Side-chain substitutions in a minibinder against an archaeal PUA domain protein

The starting design was a 71-residue minibinder that laid two helices and their connecting loop across a lysine- and arginine-rich face of its target, a PUA domain-containing protein from Archaea. Every structure and binding effect described here was computed, not measured.

Target sequence: MKEYEFLLGLRQIQAISDYQFGINVTDILFDDIEHIRLERSPNTNKIRYLYHENNLLLTLRPNNSFFTLSLYSAKKINTKTSAPKLRVIVLNEISEFIRKGRNVFCKHVVGIDDDLRPLDEVIVVNQDDELLAIGKLKIPVPYVKSFSSGIAVNIRKGIYKSKI

Starting design: MIEELRRRKKALEKILDILYDLRDKYLDQEDYDDENTILGIAYKLIDIIEEMIEMIEHMIKILEKIKKILQ

Co-folded model of the target and the binder:
Amino acid sequence: MKEYEFLLGLRQIQAISDYQFGINVTDILFDDIEHIRLERSPNTNKIRYLYHENNLLLTLRPNNSFFTLSLYSAKKINTKTSAPKLRVIVLNEISEFIRKGRNVFCKHVVGIDDDLRPLDEVIVVNQDDELLAIGKLKIPVPYVKSFSSGIAVNIRKGIYKSKI
Amino acid sequence: MIEELRRRKKALEKILDILYDLRDKYLDQEDYDDENTILGIAYKLIDIIEEMIEMIEHMIKILEKIKKILQ
């Protein structure tokens, strides 16, 4: 019974990840399935958190059934994929502001994954592909590329806010 | 008045610093997408203040162009 529920849970989360991030990112995030633990909400029994070796990997949002990234999962993506996959790329000169968790403005974006959609989870990197933060894309990619003002990414957490 | 707009921009930047500090205080305690938490409210206020700062920056740019034309 619990093994069956675990296997169904894994199938569900991999399907969500395939849709949200694509098959290649899913393979990266779930490359060590034996050490993935699912945590469910006690009230609804819906999957809420995914851990890999006691590190938070993903959070499943109750409102829209999409994942949010952790800095841990963002680092896995950054290390194992090439730019621009899931990335918003910013000028090196603003790296410190983004590491501290300040929002990304369109004028500072120098590259972006063309497959991103508004409200997608993104990793924010500089021109050297260093991970700076995680956040959510605010506007469509064509607008990020063309606008000289406005927020491109709402930063949830900069790398300086990791548990170190 | 360009000088007054710069002064108001600086005041908003100080408020923004306070809001980021508030966000950071609650960052690991609450769901950032929950609009009914201090963290969720802080994110919304940050967006508003940053938009206000950008509007002021745009106004300053326009006024500087007008000033050059009138010279």
């Amino acid at each position: 019974m619990k093994e069956y529920e675990f296997l169904l849970g894994l199938r569900q989360i991999q399907a969500i990840s395939d849709y949200q991030f694509g098959i290649n990112v899913t393979d990266i995030l779930f490359d060590d399935i034996e050490h993935i633990r699912l945590e469910r909400s006690p009230n609804t029994n819906k999957i809420r958190y995914l851990y890999h070796e006691n590190n938070l990997l993903l959070t499943l949002r109750p409102n829209n059934s999409f994942f949010t990234l952790s800095l841990y999962s963002a680092k896995k993506i950054n290390t194992k994929t090439s730019a621009p996959k899931l990335r918003v790329i910013v000028l090196n000169e603003i790296s410190e502001f983004i590491r501290k968790g300040r929002n990304v403005f369109c004028k500072h974006v120098v590259g972006i994954d063309d497959d991103l959609r508004p409200l997608d989870e993104v990793i924010v990197v500089n021109q050297d592909d260093e991970l700076l933060a995680i956040g959510k894309l605010k506007i469509p990619v064509p607008y990020v590329k063309s606008f000289s003002s406005g927020i491109a990414v709402n930063i949830r957490k900069g790398i300086y806010k990791s548990k170190i | 008045m360009i000088e007054e707009l710069r002064r108001r921009k600086k005041a908003l930047e100080k408020i923004l610093d306070i809001l980021y500090d508030l966000r950071d205080k609650y960052l690991d305690q609450e769901d950032y997408d929950d609009e009914n938490t201090i963290l969720g409210i802080a994110y919304k206020l940050i967006d508003i203040i940053e938009e206000m700062i950008e509007m002021i920056e745009h106004m300053i740019k326009i006024l500087e162009k007008i000033k050059k034309i009138l010279q």

On the binder's first helix, Asp17, Asp24 and Asp28 formed salt bridges with target Arg102, Lys161 and Lys157, respectively. Between them, binder Tyr20 and Arg23 hydrogen-bonded to the target backbone, and Leu27 rested against target Lys157. In the binder's loop, Tyr32 and Asp33 met a patch around target Arg61 and Lys136. The second helix brought Asp47, Glu50 and Glu54 to a mixed polar and hydrophobic surface that included target Asn103, Phe105, Ile151 and Asn154.

Each design was built from and compared with the template, meaning the best design up to that point. The starting design was the first template.

The first design carried Glu54Ile, on the second helix, and its predicted binding was about level with the template's. Glutamate had lain against target Phe105 and Ser149 and hydrogen-bonded to the backbone of target Gly150. Isoleucine kept only the contact with Phe105. A hydrophobic side chain beside an aromatic ring may have made up for the lost hydrogen bond. The substitution was not kept.

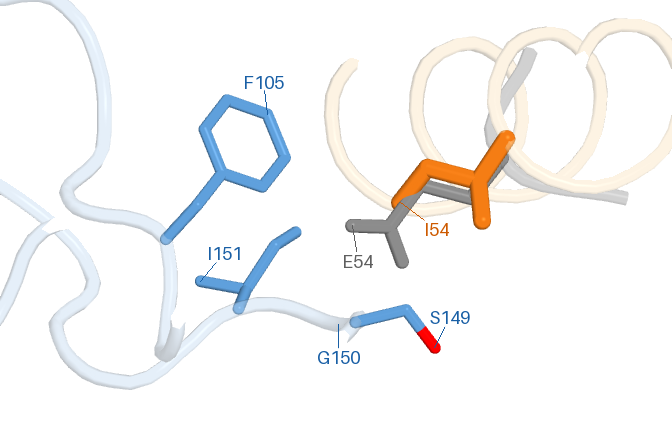
Glu54Ile is shown with the old side chain in gray, the new one in orange, and target Phe105, Ser149, Gly150 and Ile151 in blue. Only one of the repeated predictions is pictured each time, with dashes for its possible hydrogen bonds; the description keeps to bonds found in a majority of the models.

Asp28Glu on the first helix and Asp47Glu on the second together produced essentially unaltered binding in the prediction. Each added a methylene group while preserving the charge. Position 28 lost its salt bridge to target Lys157, while position 47 exchanged a hydrogen bond to target Asn154 for a salt bridge to target Lys138 and contact with Ile151. Nearby, the bond to the backbone of target Asn103 passed from binder Tyr20 to binder Glu50, which drew away from target Ile151. Gains and losses may have cancelled, and the template stayed.

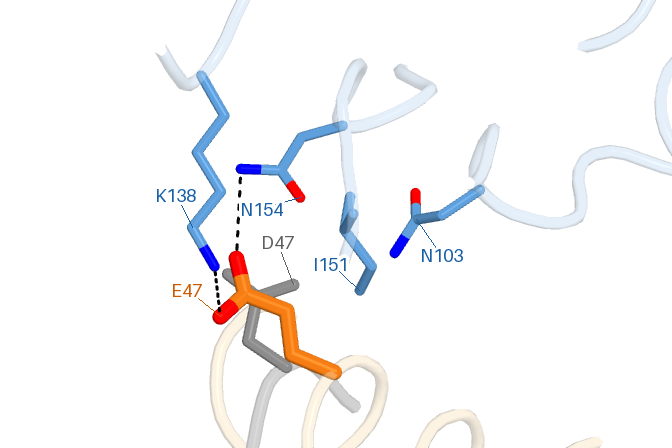
Asp47Glu is shown with target Asn103, Lys138, Ile151 and Asn154.

With Tyr32Phe and Glu50Phe in place, the binder was predicted to underperform the template. In the loop, Tyr32 had touched target Thr68, Lys136 and Arg156 and hydrogen-bonded to target Glu121. On the second helix, Glu50 had bonded to target Asn103 while resting on Phe105 and Ile151. A phenylalanine side chain can supply neither hydrogen bond, which might explain the loss. However, the variant could not be placed reliably on the target, and neither substitution could be blamed alone. Both were dropped.

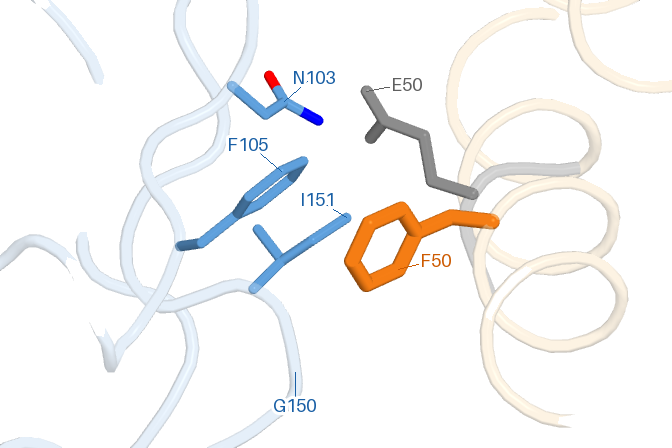
Glu50Phe is shown with target Asn103, Phe105, Gly150 and Ile151.

Asp47Asn basically left modelled binding as it was. The neutral amide retained the hydrogen bond to target Asn154, added one to target Asn103 and touched target Ile151. This suggested that position 47 did not need a negative charge. The extra contacts brought no clear gain, so aspartate remained.

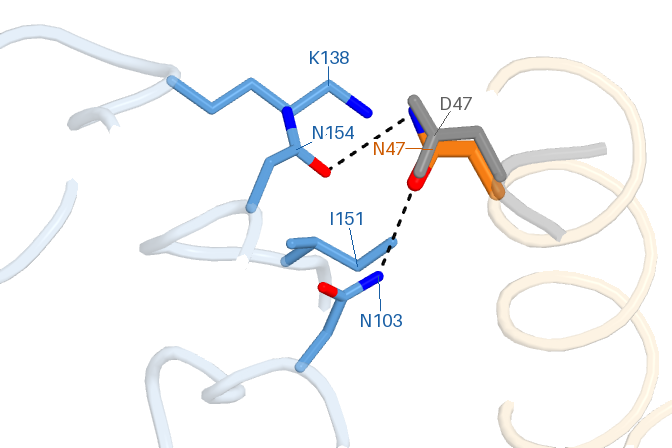
Asp47Asn is shown with target Asn103, Lys138, Ile151 and Asn154.

Against the target, the design combining Tyr20Phe and Glu54Thr was predicted to perform worse than the template. Binder Tyr20 had lain against target Arg102 and bonded to the backbone of target Asn103, and phenylalanine lacks the hydroxyl for that bond. On the second helix, threonine may have been too short to reach target Gly150 as Glu54 had. Isoleucine had given up the Gly150 bond without evident cost, which cast some suspicion on Tyr20Phe, but the effects were not separated and no dependable structure emerged. The pair was discarded.

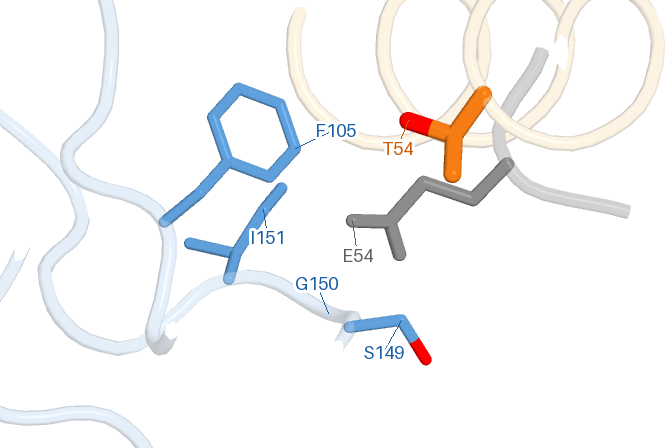
Glu54Thr is shown with target Phe105, Ser149, Gly150 and Ile151.

When binding was computed for Glu54Tyr, the result was a loss relative to the template. An aromatic ring might seem a natural partner for target Phe105, but glutamate had also fitted against the target loop at Ser149 and Gly150. Tyrosine may have been too bulky for a site that accepted isoleucine, although its placement was too uncertain to confirm this. The template kept Glu54.

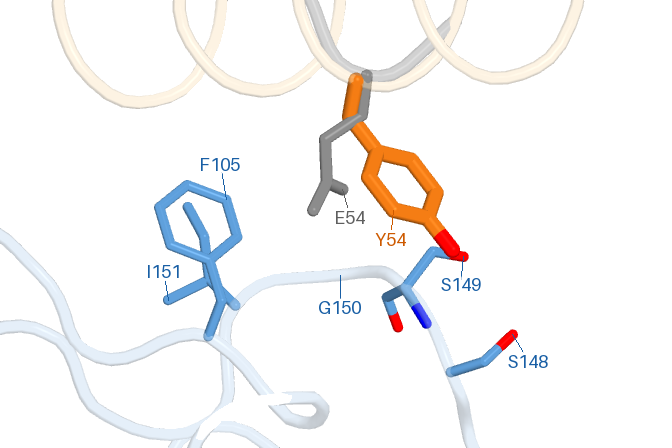
Glu54Tyr is shown with the variant laid onto the template's pose, near target Phe105, Ser148, Ser149, Gly150 and Ile151.

Tyr20Trp produced weaker predicted binding. Tyrosine had combined a ring against target Arg102 with a hydroxyl reaching the backbone of target Asn103. Tryptophan can also stack on arginine, but it is larger and holds its hydrogen-bond donor elsewhere, so it probably could not do both jobs. Its own contacts were unresolved, and it was not carried forward.

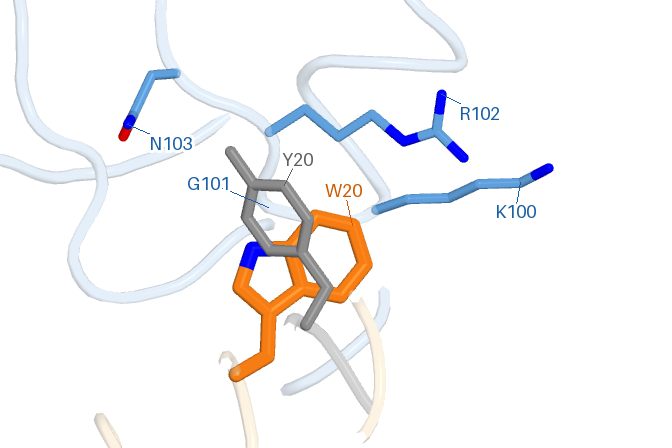
Tyr20Trp is shown with target Lys100, Gly101, Arg102 and Asn103.

With Asp47Ile and Glu50Leu on its second helix, the binder fell below the template in predicted binding. The original acids had hydrogen-bonded to target Asn154 and Asn103, respectively. Hydrophobic replacements might have suited neighbouring target Phe105 and Ile151, but they would have left those asparagines without their partners. That explanation remained an inference, since the model gave no trustworthy arrangement of the complex. Neither substitution was kept.

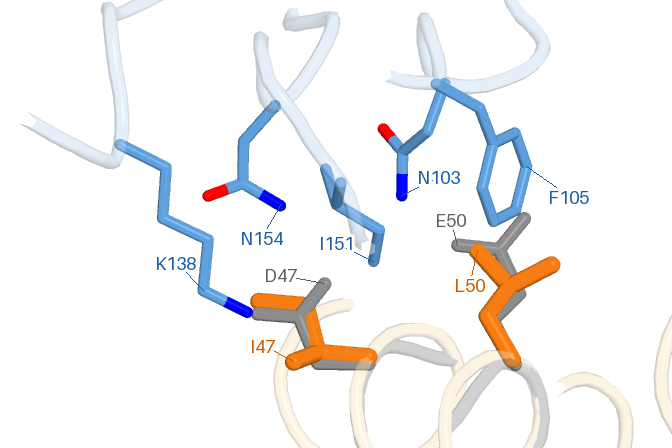
Asp47Ile and Glu50Leu are shown overlaid on the template's pose, with target Asn103, Phe105, Lys138, Ile151 and Asn154.

The effect of Glu54Arg was to reduce computed binding. It replaced the acid beside target Phe105, Ser149 and Gly150 with a long, positive side chain whose contacts could not be established. Because neutral isoleucine had been tolerated, losing the negative charge was unlikely to be the whole cause. Added bulk or repulsion from the basic target surface seemed more plausible. The template was unchanged.

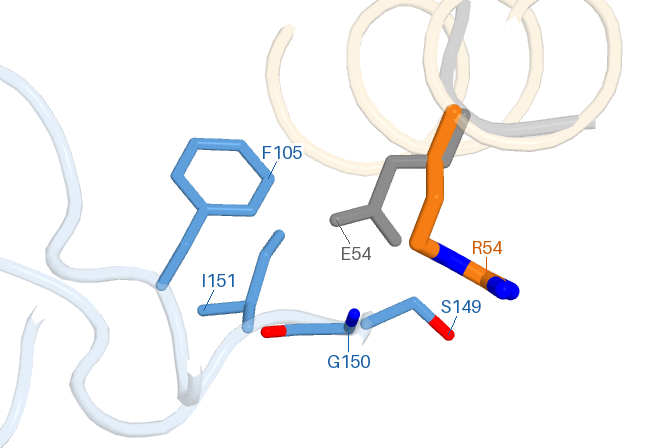
Glu54Arg is shown overlaid on the template's pose, with target Phe105, Ser149, Gly150 and Ile151.

The loop variant Asp33Gln performed worse than the template in the prediction. Aspartate had formed salt bridges with target Arg61 and Lys136, which uncharged glutamine cannot make. The variant had no well-defined position on the target, but the result suggested that this basic patch favored an acid in the binder's loop. Asp33 was retained.

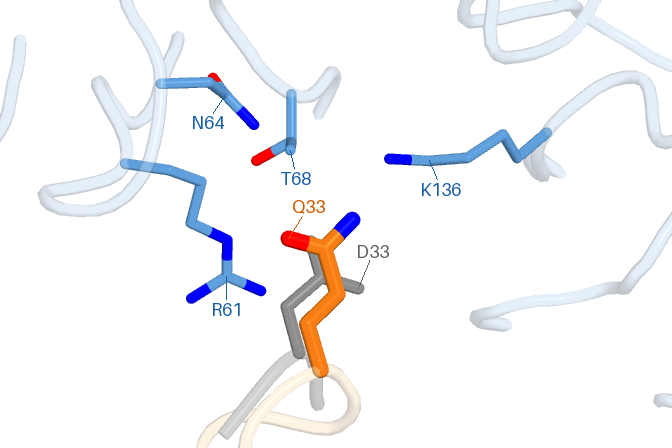
Asp33Gln is shown with target Arg61, Asn64, Thr68 and Lys136.

Binding was next modelled for Tyr32Asp together with Glu50Asp, and the result was a gain over the template. Position 32 gave up its packing on target Thr68, Lys136 and Arg156 and its bond to target Glu121, forming a salt bridge with target Arg61 instead. The shorter acid at position 50 still bonded to target Asn103 and touched Phe105 and Ile151. More negative charge facing the basic patch was a plausible explanation, though neither substitution was tried alone. This design became the template.

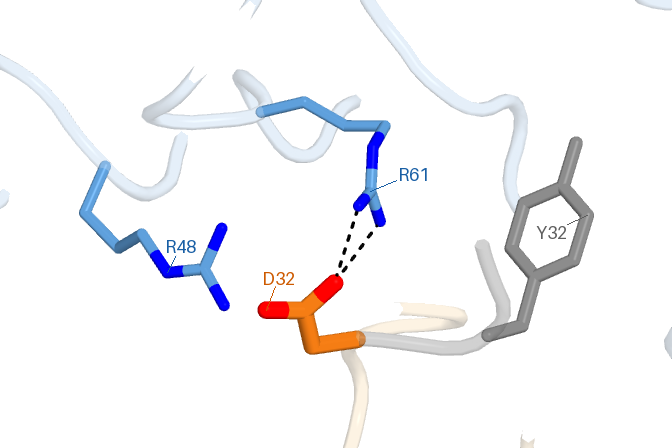
Tyr32Asp is shown with the old binder laid onto the new pose, beside target Arg48 and Arg61.

Leu27Val, on the first helix, produced far tighter predicted binding. In the template, leucine had leaned on target Arg156 and Lys157, whereas valine touched only Arg156. In the adjoining loop, binder Asp32 gained contact with target Lys136, and binder Asp33 lost its salt bridges to target Arg61 and Lys136. The smaller side chain may have let this end of the binder settle differently, but the contacts did not explain so large a gain. Val27 joined Asp32 and Asp50 in the new template.

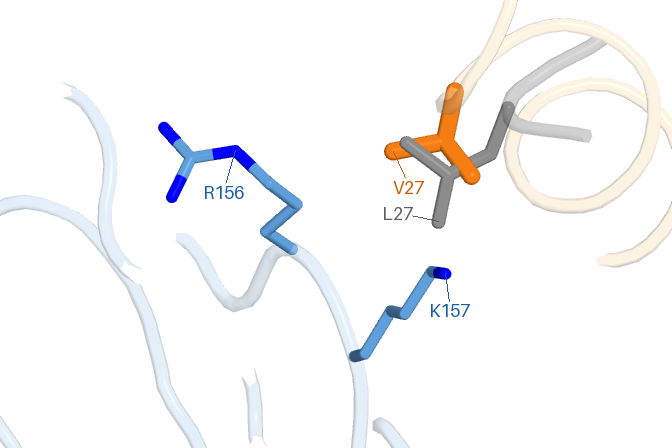
Leu27Val is shown with target Arg156 and Lys157.

With Arg23Tyr and Asp28Pro on the first helix, the binder was predicted to underperform the template by a wide margin. Arg23 had hydrogen-bonded to the backbone of target Gly101 and Ile155, and Asp28 had paired with target Lys157. Tyrosine cannot reproduce arginine's spread of donors, while proline removes the charge and can distort a helix. Either could have been responsible, and the bound arrangement was too uncertain to say more. Both were rejected.

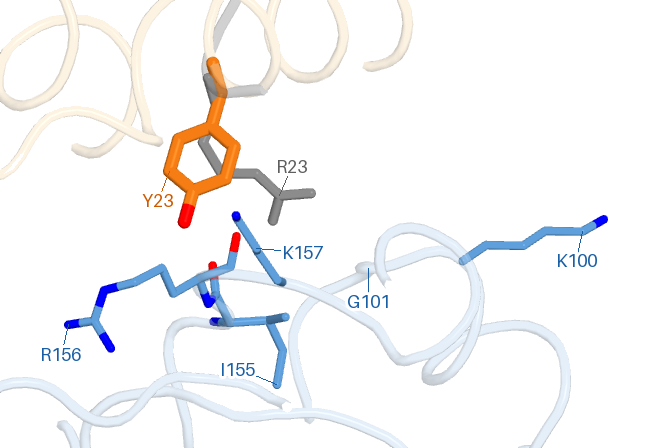
Arg23Tyr is shown overlaid on the template's pose, with target Lys100, Gly101, Ile155, Arg156 and Lys157.

Together, Asp17Ser and Asp50Asn greatly reduced modelled binding. Serine lost the salt bridge to target Arg102 and found no lasting partner. Asn50 stayed against target Phe105 and Ile151 but no longer bonded to target Asn103. Binder Tyr20 also lost a bond to that asparagine, and binder Asp32 and Asp47 lost their packing on target Lys136 and Ile151, respectively. Removing an acid from each helix probably loosened the hold around target Arg102 and Asn103, though each one's share was unknown. The template stood.

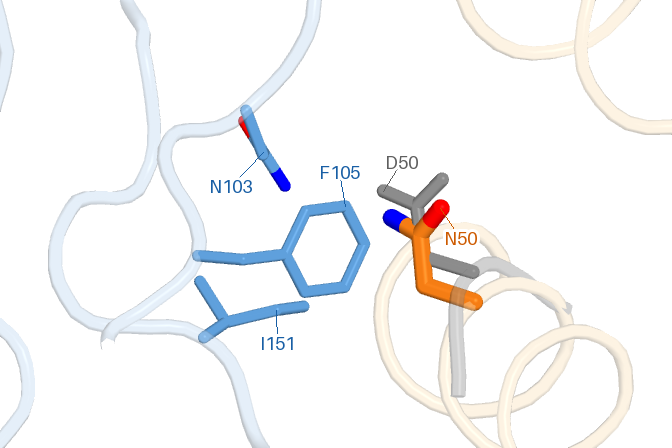
Asp50Asn is shown with target Asn103, Phe105 and Ile151.

Asp47Asn, tried again in this newer background, performed on par with the template in the prediction. Here aspartate had a salt bridge to target Lys138. Asparagine traded it for a hydrogen bond to target Asn103 and kept the contacts with target Ile151 and Asn154, while binder Asp32 lost its packing on target Lys136. The exchange appeared roughly even, and it was not adopted.

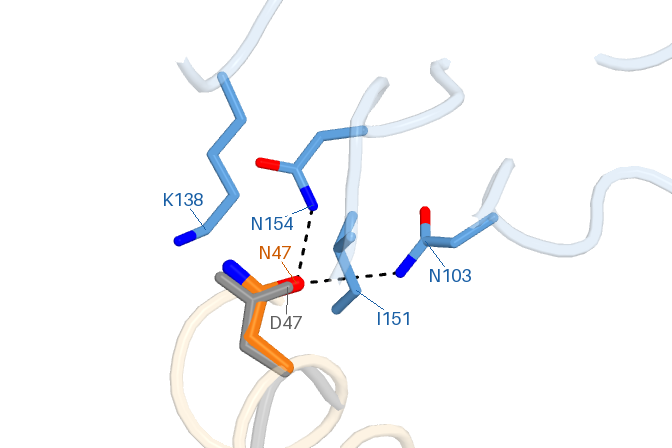
Asp47Asn is shown among target Asn103, Lys138, Ile151 and Asn154.

For Asp17Glu, computed binding showed a loss relative to the template. The salt bridge to target Arg102 survived, yet binder Tyr20 lost a hydrogen bond to target Asn103, and binder Asp32 no longer rested on target Lys136. The longer acid may have preserved its own pairing by shifting the rest of the binder. Asp17 stayed.

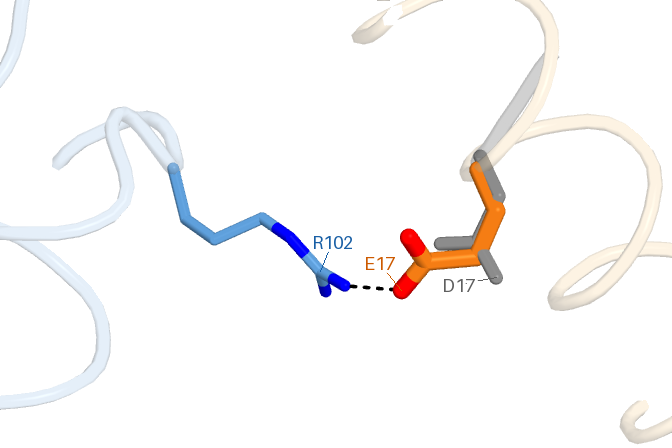
Asp17Glu is shown with target Arg102.

Glu30Tyr, in the binder's loop, produced tighter predicted binding. Neither glutamate nor tyrosine made persistent contact with the target, so direct interactions did not account for the gain. An effect on the loop's shape was possible but unproven. The substitution was kept.

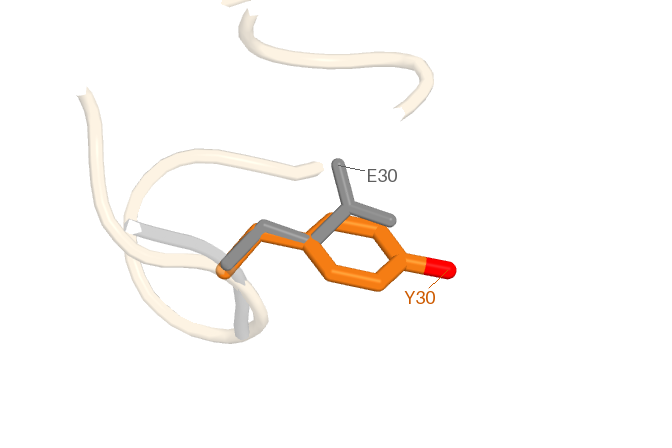
Glu30Tyr is shown with no target residue close enough to be drawn.

That design was the best overall. It carried Leu27Val, Glu30Tyr, Tyr32Asp and Glu50Asp, and was predicted to bind far better than the starting design.

Final design: MIEELRRRKKALEKILDILYDLRDKYVDQYDDDDENTILGIAYKLIDIIDEMIEMIEHMIKILEKIKKILQ

In its confidently modelled interface, binder Asp32 formed salt bridges with target Arg61, Lys136 and Arg156, despite lying near the like charge of target Glu121. Binder Asp31 paired with target Arg48, binder Val27 touched target Arg156 and Lys157, and binder Glu54 and Glu57 reached target Lys107.

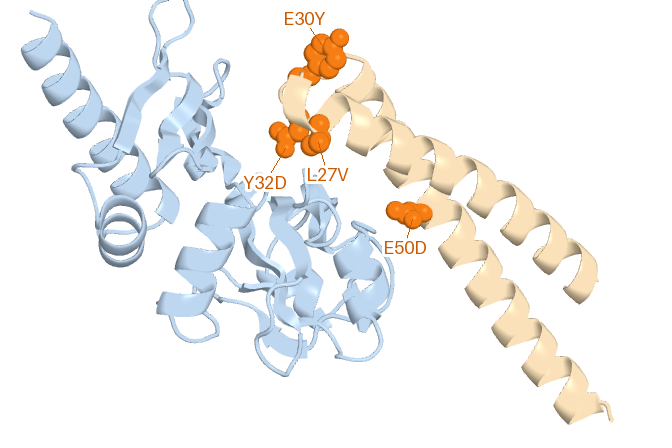
The whole final complex is shown with the target in pale blue, the binder in pale orange, and side chains that differ from the start as orange spheres.

Overall, the predictions favored a binder that met this basic surface with well-placed acids. On the first helix, they favored the short Asp17 and the ring and hydroxyl of Tyr20 against target Arg102 and Asn103, and valine over leucine at position 27. Binder Arg23 supplied bonds to the target backbone and Asp24 and Asp28 paired with target lysines, although none of these was varied alone. In the loop, the predictions favored acids facing target Arg61 and Lys136, along with tyrosine at position 30 for reasons that remained unclear. On the second helix, they favored an acid at position 50 able to bond to target Asn103, and accepted aspartate or asparagine at 47 and glutamate or isoleucine at 54. The changes to avoid, by these predictions, were bulky or positive side chains at binder position 54, other aromatics at 20, a longer acid at 17, stripping charge from the loop where it met the basic patch, and combinations that put hydrophobic side chains in place of the partners of target Asn103 and Asn154.